A binder to this site on SdhE, the FAD assembly factor of a Candidatus Competibacteraceae bacterium, has to satisfy two kinds of chemistry at once. The surface is mostly helical, and its leucines, alanines and aromatic rings lie among acidic and basic side chains, which are costly to bury without a partner. The binder here is an antibody Fv. All the structures, and all the effects on binding, come from computational prediction rather than measurement.

The target sequence is: MKELDLLTLGYLERHYAAASAEERQAFAELLELQDPVLMSYMVGRATPAEPITAKVVNVMRTLLNDADAS

The starting Fv, numbered sequentially along each chain, is: VH: QVQLQESGPGLVKPSETLSLTCTVSGFSGRNSFWSWIRQPPGKGLEWIGYISRSGVTGFHSPLKSRVTISVDTSKNQFSLKLSSVTAADTAVYYCAKYVFSLSSSSGALVPRIYWGQGTLVTVSS VL: DIQMTQSPSSLSASVGDRVTITCRASENIHGFLAWYQQKQGKAPKLLLYAASNLKDGVPSRFSGSGSGTDYTLTISSLQPEDFATYFCQHHGSPASTFGQGTKLEIK

In silico complex, binder last:
Amino acid sequence: MKELDLLTLGYLERHYAAASAEERQAFAELLELQDPVLMSYMVGRATPAEPITAKVVNVMRTLLNDADAS
Amino acid sequence: QVQLQESGPGLVKPSETLSLTCTVSGFSGRNSFWSWIRQPPGKGLEWIGYISRSGVTGFHSPLKSRVTISVDTSKNQFSLKLSSVTAADTAVYYCAKYVFSLSSSSGALVPRIYWGQGTLVTVSS
Amino acid sequence: DIQMTQSPSSLSASVGDRVTITCRASENIHGFLAWYQQKQGKAPKLLLYAASNLKDGVPSRFSGSGSGTDYTLTISSLQPEDFATYFCQHHGSPASTFGQGTKLEIK
Repeated sequence: MKELDLLTLGYLERHYAAASAEERQAFAELLELQDPVLMSYMVGRATPAEPITAKVVNVMRTLLNDADAS
Repeated sequence: QVQLQESGPGLVKPSETLSLTCTVSGFSGRNSFWSWIRQPPGKGLEWIGYISRSGVTGFHSPLKSRVTISVDTSKNQFSLKLSSVTAADTAVYYCAKYVFSLSSSSGALVPRIYWGQGTLVTVSS
Repeated sequence: DIQMTQSPSSLSASVGDRVTITCRASENIHGFLAWYQQKQGKAPKLLLYAASNLKDGVPSRFSGSGSGTDYTLTISSLQPEDFATYFCQHHGSPASTFGQGTKLEIK
């Protein structure tokens, strides 16, 4: 799914290297989700229960909004 | 085991388009990207660009205007086209797979590159 | 694109010597620096990743260090099989860039 690939790349390029070990782990786990589940987090239909994962999702949501504005 | 094999013409005329194909073992995983890298004889490695399985691309800025990378998941292939070649484009061309895997010991993504054999492309009249 | 600058471009050394090669990034790469060894006519071989992590099967005489923009590959006691070209690589994203290489030759 192109949208999820763009979000993955955007996080890797802009955020991953400077993120905490816990945030890096959460991002890696998000990459393992099925596309419908991950997309539901990105569009705000669901939010992960784990606070660190929710923080990463919020960062990725900003990348989705930026891509839409472009 | 990750498998990559380059194919295409070894000789290309100046001003024409260099065209290469890489046959891969598959296009699975959101954490994988497929790349072209080249090395002119006696010189360093130059990353050309990547493609995701869904077709999202990124390119080395100096080459961007001349490069097309595409993927055909039904054939397990991705391709490089480099237009308007000159002798400076003579190089060994590698296809590669770039994988971000989770490290069980550190809990962090560990980027890895798996290389093809490489194929020499000579630009000559 | 992140620029990677290696030094020296070539180096002569003898078996048993300690050798140091440096790599500088144009911006902070947060330790996402790999080192490769390449022998004539072959694809590059990964030695280290994430600045200091030794790939399985690579001899312990190879070590890496650095942070931010400045990184170092060290070979503590050079062996005959270590004469090759060495490259650094930024690997923080699929948009990987390489240093120009350091040719290590026998003295």

In the starting model, heavy-chain CDR-H1 and CDR-H2 cover the target's N-terminal stretch, with heavy-chain Arg30 reaching across to target Asp35. CDR-H3 lies against target Leu12, Tyr16, Phe27 and Ala28, and the light chain meets the region from Leu9 to Arg24. Each design is compared with the parent sequence, meaning the best one so far.

The first design puts leucine in place of heavy-chain Phe100, a CDR-H3 residue resting against target Leu12. The change is computed to be neutral, and the parent sequence stays. Leucine reaches Leu12 too, which suggests that this nonpolar contact does not require a ring.

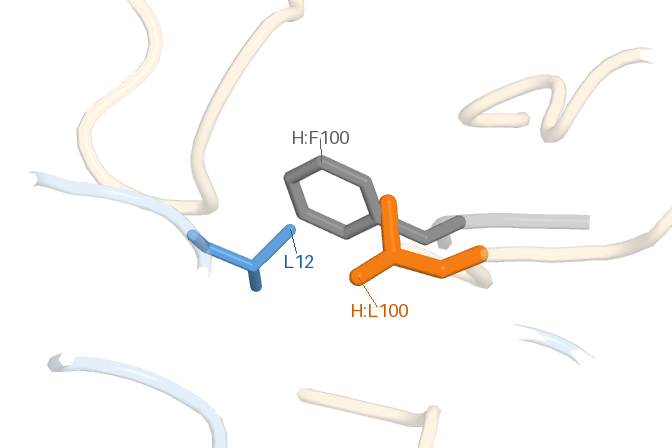
Leucine in place of heavy-chain Phe100 beside target Leu12, with the old side chain gray, the new one orange and target residues blue. Dashes in these pictures mark polar contacts in a single prediction; only those that persist from model to model count as bonds in the text.

Next come leucine in place of heavy-chain Phe33, which sits on target Leu9, and lysine in place of heavy-chain Leu102, which only grazes target Gln25 and Ala28. This design is superior by the score and becomes the parent sequence. Leu33 keeps the Leu9 contact, while Lys102 lies against Ala28 and forms salt bridges to target Glu29 and Glu32. Elsewhere, heavy-chain Leu109 picks up target Leu31 and light-chain Pro94 picks up Leu12 and Glu13, while heavy-chain Arg30, Tyr50 and Ser52 lose some packing. A cation beside the glutamates is a plausible source of the gain, though the two substitutions are not separated.

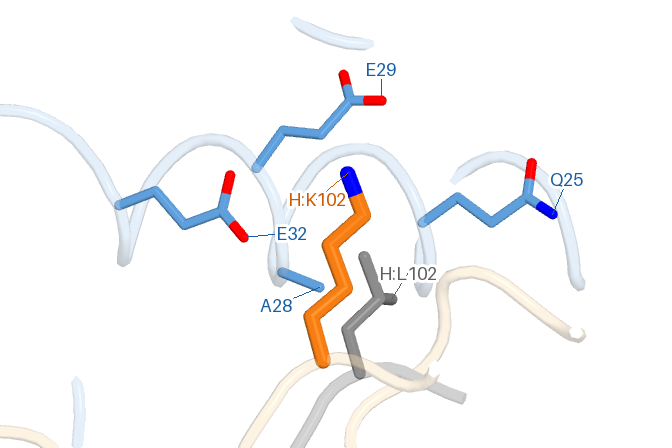
Lysine in place of heavy-chain Leu102, with target Gln25, Ala28, Glu29 and Glu32.

Further along CDR-H3, glutamate goes in place of heavy-chain Ala108, whose methyl group sits at the edge of contact with target Tyr16, Gln25 and Ala28. The substitution is computed to be favorable and is carried forward. Glu108 lies along target Arg24 and forms a salt bridge with it. As this is the only change, the gain belongs to this position, probably because the longer, acidic side chain pairs with a charge that alanine cannot reach.

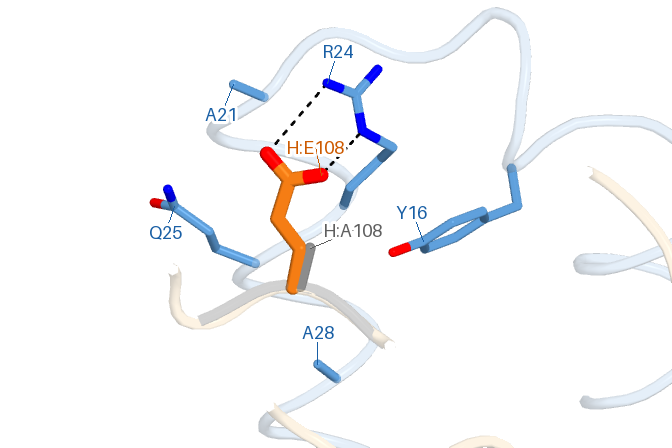
Glutamate in place of heavy-chain Ala108, among target Tyr16, Ala21, Arg24, Gln25 and Ala28.

In CDR-L3, valine is tried in place of light-chain Ser93, which touches target Glu13. The score is essentially level, so serine remains. Valine touches the same glutamate, and the hydroxyl appears to contribute little.

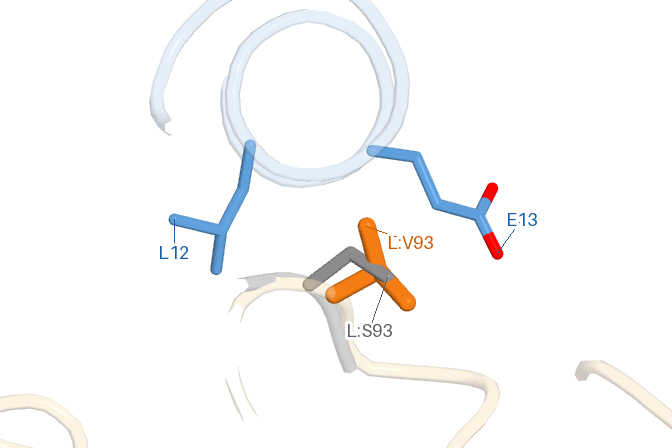
Valine in place of light-chain Ser93, near target Leu12 and Glu13.

Valine in place of light-chain Ser93 then returns with two companions. Threonine goes in place of heavy-chain Ser52, a hydrogen-bond partner of target Asp5, and phenylalanine in place of light-chain His30, which lies over target Ala17 and Ala18. The combination is computed to be favorable, and all three enter the parent sequence. Thr52 preserves the hydrogen bond and adds packing against Asp5, Phe30 covers the same alanines, and Val93 now only brushes the target. On target Leu9, heavy-chain Tyr50 regains contact as heavy-chain Val56 loses it. Since valine alone makes no difference, the likelier contributors are threonine's extra methyl group or a less polar ring over the alanines, but neither is isolated.

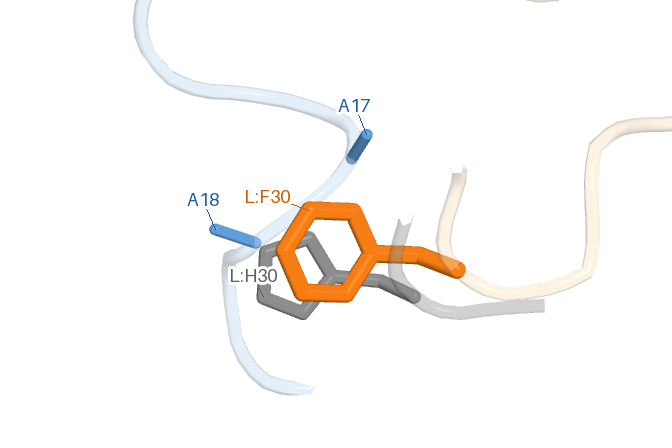
Phenylalanine in place of light-chain His30, over target Ala17 and Ala18.

Another design has leucine in place of heavy-chain Tyr98, which has no consistent target contact, and threonine in place of heavy-chain Ser106, whose backbone hydrogen-bonds to target Gln25. It is neither superior nor inferior by the score, and is set aside. Leu98 also stays clear of the target, and Thr106 retains the bond, as one would expect of a main-chain interaction.

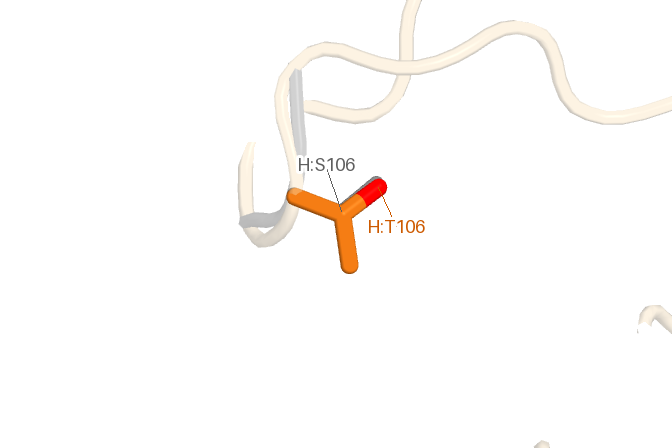
Threonine in place of heavy-chain Ser106, with no target residue near enough to be drawn.

Heavy-chain Arg30 forms a salt bridge with target Asp35 and hydrogen-bonds to the backbone of Leu30, Leu31 and Leu33. The next design has histidine in place of this arginine, leucine in place of heavy-chain Asn31, which touches target Leu31, and arginine in place of light-chain Gly92, which skims target Leu12 and Tyr16. The net effect is computed to be neutral, leaving the parent sequence unchanged. His30 hydrogen-bonds to Asp35 and the Leu33 backbone and touches Gln34. The new heavy-chain leucine meets target Leu9, Leu12 and Leu31, and Arg92 reaches Ala17, but heavy-chain Phe100 loses Leu12. Added packing may offset the lost polar interactions, or none of these changes may matter much.

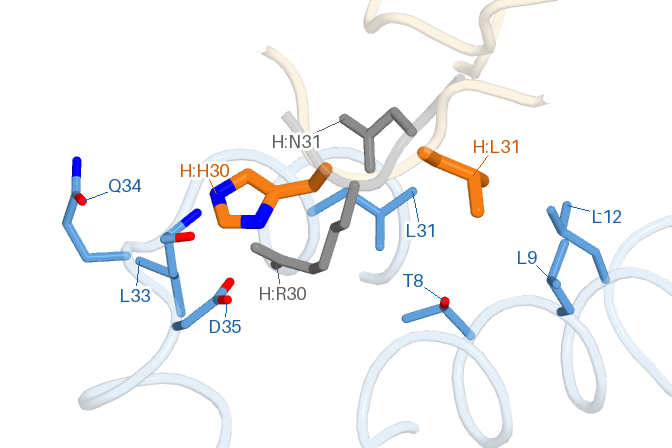
Histidine in place of heavy-chain Arg30 and leucine in place of heavy-chain Asn31, with target residues including Leu9, Leu12, Leu31, Leu33, Gln34 and Asp35.

The following design puts tyrosine in place of heavy-chain Lys102, which in the current parent touches target Ala28 and Glu29 and forms a salt bridge with Glu32. It also has isoleucine in place of heavy-chain Leu109, which nestles among target Tyr16, Phe27, Ala28 and Leu31, and isoleucine in place of light-chain Phe30, over Ala17 and Ala18. The result is far inferior by the score and is dropped. Tyr102 touches Gln25 and Ala28 but neither glutamate, Ile109 keeps leucine's contacts, and Ile30 reaches only Ala17. Heavy-chain Glu108 gains a hydrogen bond to Tyr16, while several neighboring contacts disappear, including the Ser106 bond to Gln25. The missing salt bridge is a reasonable suspect, although either isoleucine could share the blame.

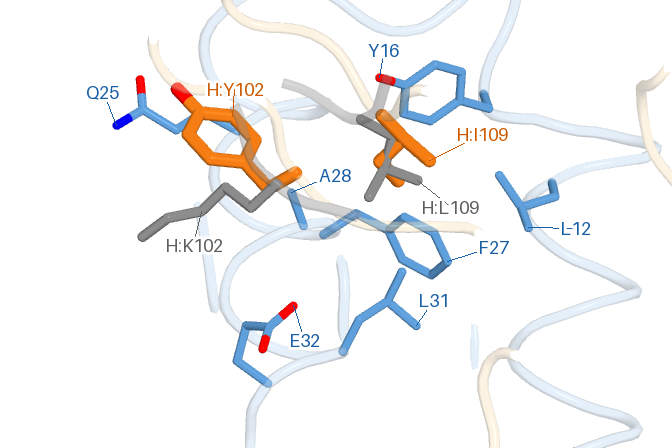
Isoleucine in place of heavy-chain Leu109 and tyrosine in place of heavy-chain Lys102, with target residues including Tyr16, Gln25, Phe27, Ala28, Leu31 and Glu32.

Threonine in place of heavy-chain Ser106, the backbone partner of target Gln25, is now tested alone. It is computed to make no real difference and is not kept. The bond again survives, though heavy-chain Asn31 slips off target Leu31. Either small hydroxyl side chain seems acceptable here.

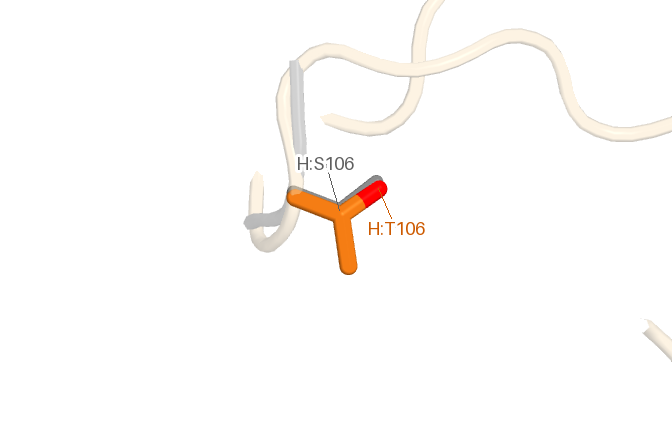
The lone substitution of threonine in place of heavy-chain Ser106, with no target residue within drawing range.

Methionine in place of heavy-chain Leu33 is then paired with asparagine in place of heavy-chain Phe100, altering the residues that rest on target Leu9 and Leu12, respectively. The pair is computed to be strongly unfavorable and is discarded. The Fv cannot be placed reliably on the target, so there are no new contacts to read. Phenylalanine and leucine both work at each position, and a polar amide against Leu12 is the sharper chemical departure, but methionine cannot be cleared.

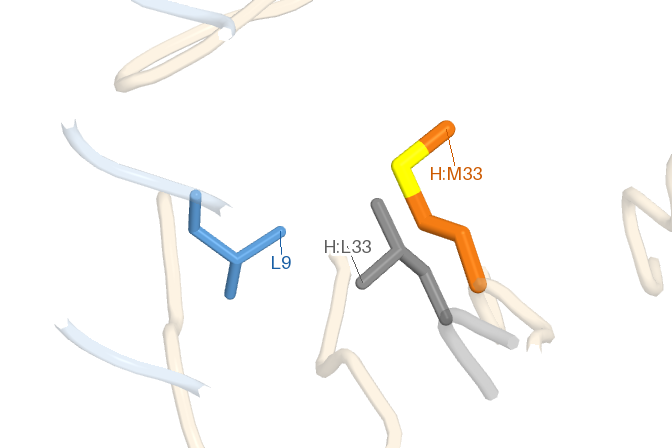
Methionine in place of heavy-chain Leu33 near target Leu9, with the variant laid onto the earlier design's pose.

In CDR-L1, histidine goes in place of light-chain Phe32, whose ring contacts target Tyr16, Ala17 and Arg24. This design roughly ties with the parent sequence, which stands. Histidine keeps Tyr16 and Ala17 and gives up Arg24, so that last contact seems dispensable.

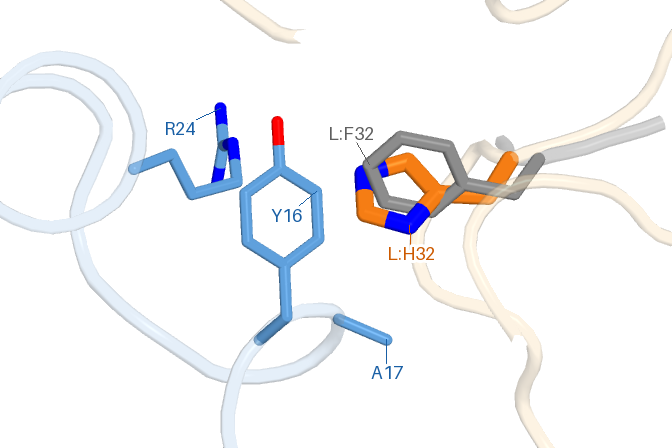
Histidine in place of light-chain Phe32, beside target Tyr16, Ala17 and Arg24.

Asparagine is tried in place of light-chain Gly92, which lies just within reach of target Leu12 and Tyr16. The computed effect is negligible, and glycine stays. Asn92 settles against Tyr16, so there appears to be room for a side chain but little reward for this one.

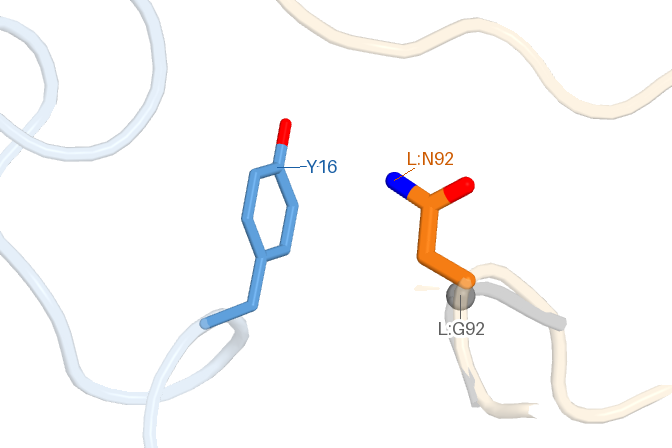
Asparagine in place of light-chain Gly92, next to target Tyr16.

The next design has isoleucine in place of heavy-chain Val56, which packs against target Lys2, Asp5 and Leu6. With it come leucine in place of heavy-chain Lys102 and tryptophan in place of heavy-chain Glu108, the salt-bridge partners of target Glu32 and Arg24. By the score it is greatly inferior, and the parent sequence is retained. Ile56 reproduces valine's contacts, Leu102 touches only Ala28, and Trp108 lies against Arg24 without an opposing charge. The Ser106 bond to Gln25 is also lost. Removing both ion pairs probably accounts for much of the decline.

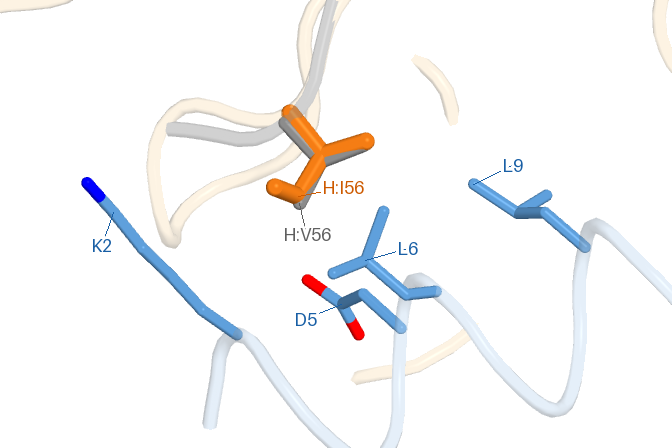
Isoleucine in place of heavy-chain Val56, with target Lys2, Asp5, Leu6 and Leu9.

Isoleucine in place of heavy-chain Val56 and leucine in place of heavy-chain Lys102 appear again, this time with tyrosine in place of heavy-chain Phe100, the neighbor of target Leu12. This combination too is computed to be strongly unfavorable and is not adopted. Ile56 and Tyr100 keep their predecessors' contacts, while Leu102 again misses the glutamates. Heavy-chain Asn31 and Ser106 lose their contacts, and Glu108 no longer packs on Arg24. Every design that removes Lys102 falls sharply, which points toward its charge, though it is never removed alone and Ile56 is present twice.

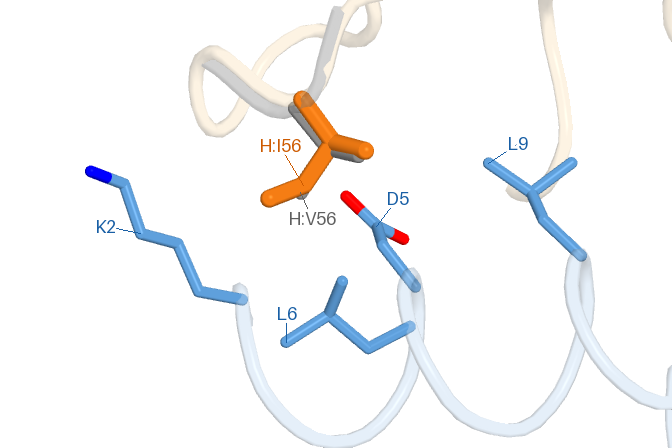
Isoleucine in place of heavy-chain Val56 in this second combination, again with target Lys2, Asp5, Leu6 and Leu9.

Glutamate is then put in place of heavy-chain Leu109, which packs among target Tyr16, Phe27, Ala28 and Leu31 and hydrogen-bonds to Tyr16 through its backbone. The design is far inferior by the score and is left behind. No dependable pose emerges. The likely cause is that a carboxylate would have to shed its water to enter a nonpolar pocket. The same residue type helps just one position earlier, where it can face Arg24.

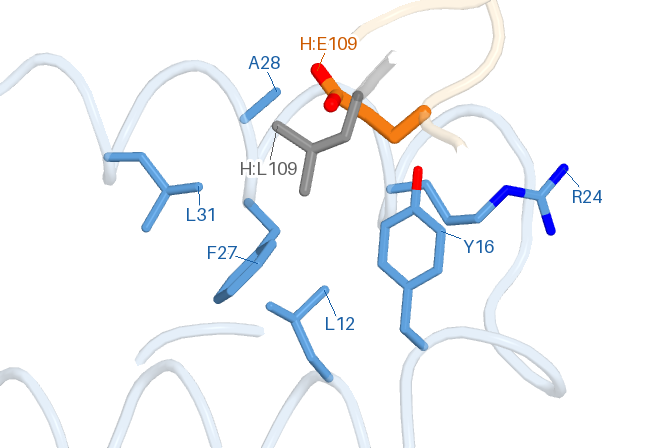
Glutamate in place of heavy-chain Leu109, with target Leu12, Tyr16, Arg24, Phe27, Ala28 and Leu31.

The best design overall is the fifth, which carries heavy-chain Leu33, Thr52, Lys102 and Glu108 and light-chain Phe30 and Val93. It is far superior to the starting Fv by the score, and its interface is predicted with moderate confidence.

Its sequence is: VH: QVQLQESGPGLVKPSETLSLTCTVSGFSGRNSLWSWIRQPPGKGLEWIGYITRSGVTGFHSPLKSRVTISVDTSKNQFSLKLSSVTAADTAVYYCAKYVFSKSSSSGELVPRIYWGQGTLVTVSS VL: DIQMTQSPSSLSASVGDRVTITCRASENIFGFLAWYQQKQGKAPKLLLYAASNLKDGVPSRFSGSGSGTDYTLTISSLQPEDFATYFCQHHGVPASTFGQGTKLEIK

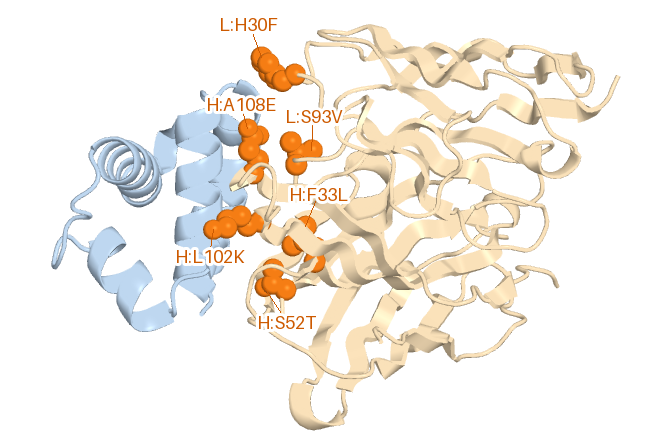
The whole final complex, with the target pale blue, the binder pale orange and the side chains that differ from the start as orange spheres.

For this target, the predictions favor a nonpolar center flanked by matched charges. Heavy-chain position 109 suits leucine among target Tyr16, Phe27, Ala28 and Leu31, while heavy-chain positions 33 and 100 accept leucine or phenylalanine against Leu9 and Leu12. At the rim, they favor glutamate at heavy-chain 108 facing Arg24 and, on less direct evidence, lysine at heavy-chain 102 facing Glu29 and Glu32. Hydroxyl side chains at heavy-chain 52 and 54 serve Asp5, a hydrogen-bond donor at heavy-chain 30 serves Asp35, and phenylalanine at light-chain 30 covers Ala17 and Ala18, though their separate contributions are untested. Heavy-chain 106 and light-chain 32, 92 and 93 tolerate the replacements tried. The predictions argue against a charge at heavy-chain 109 and, more tentatively, against a polar amide on Leu12 or trading the CDR-H3 salt bridges for uncharged bulk.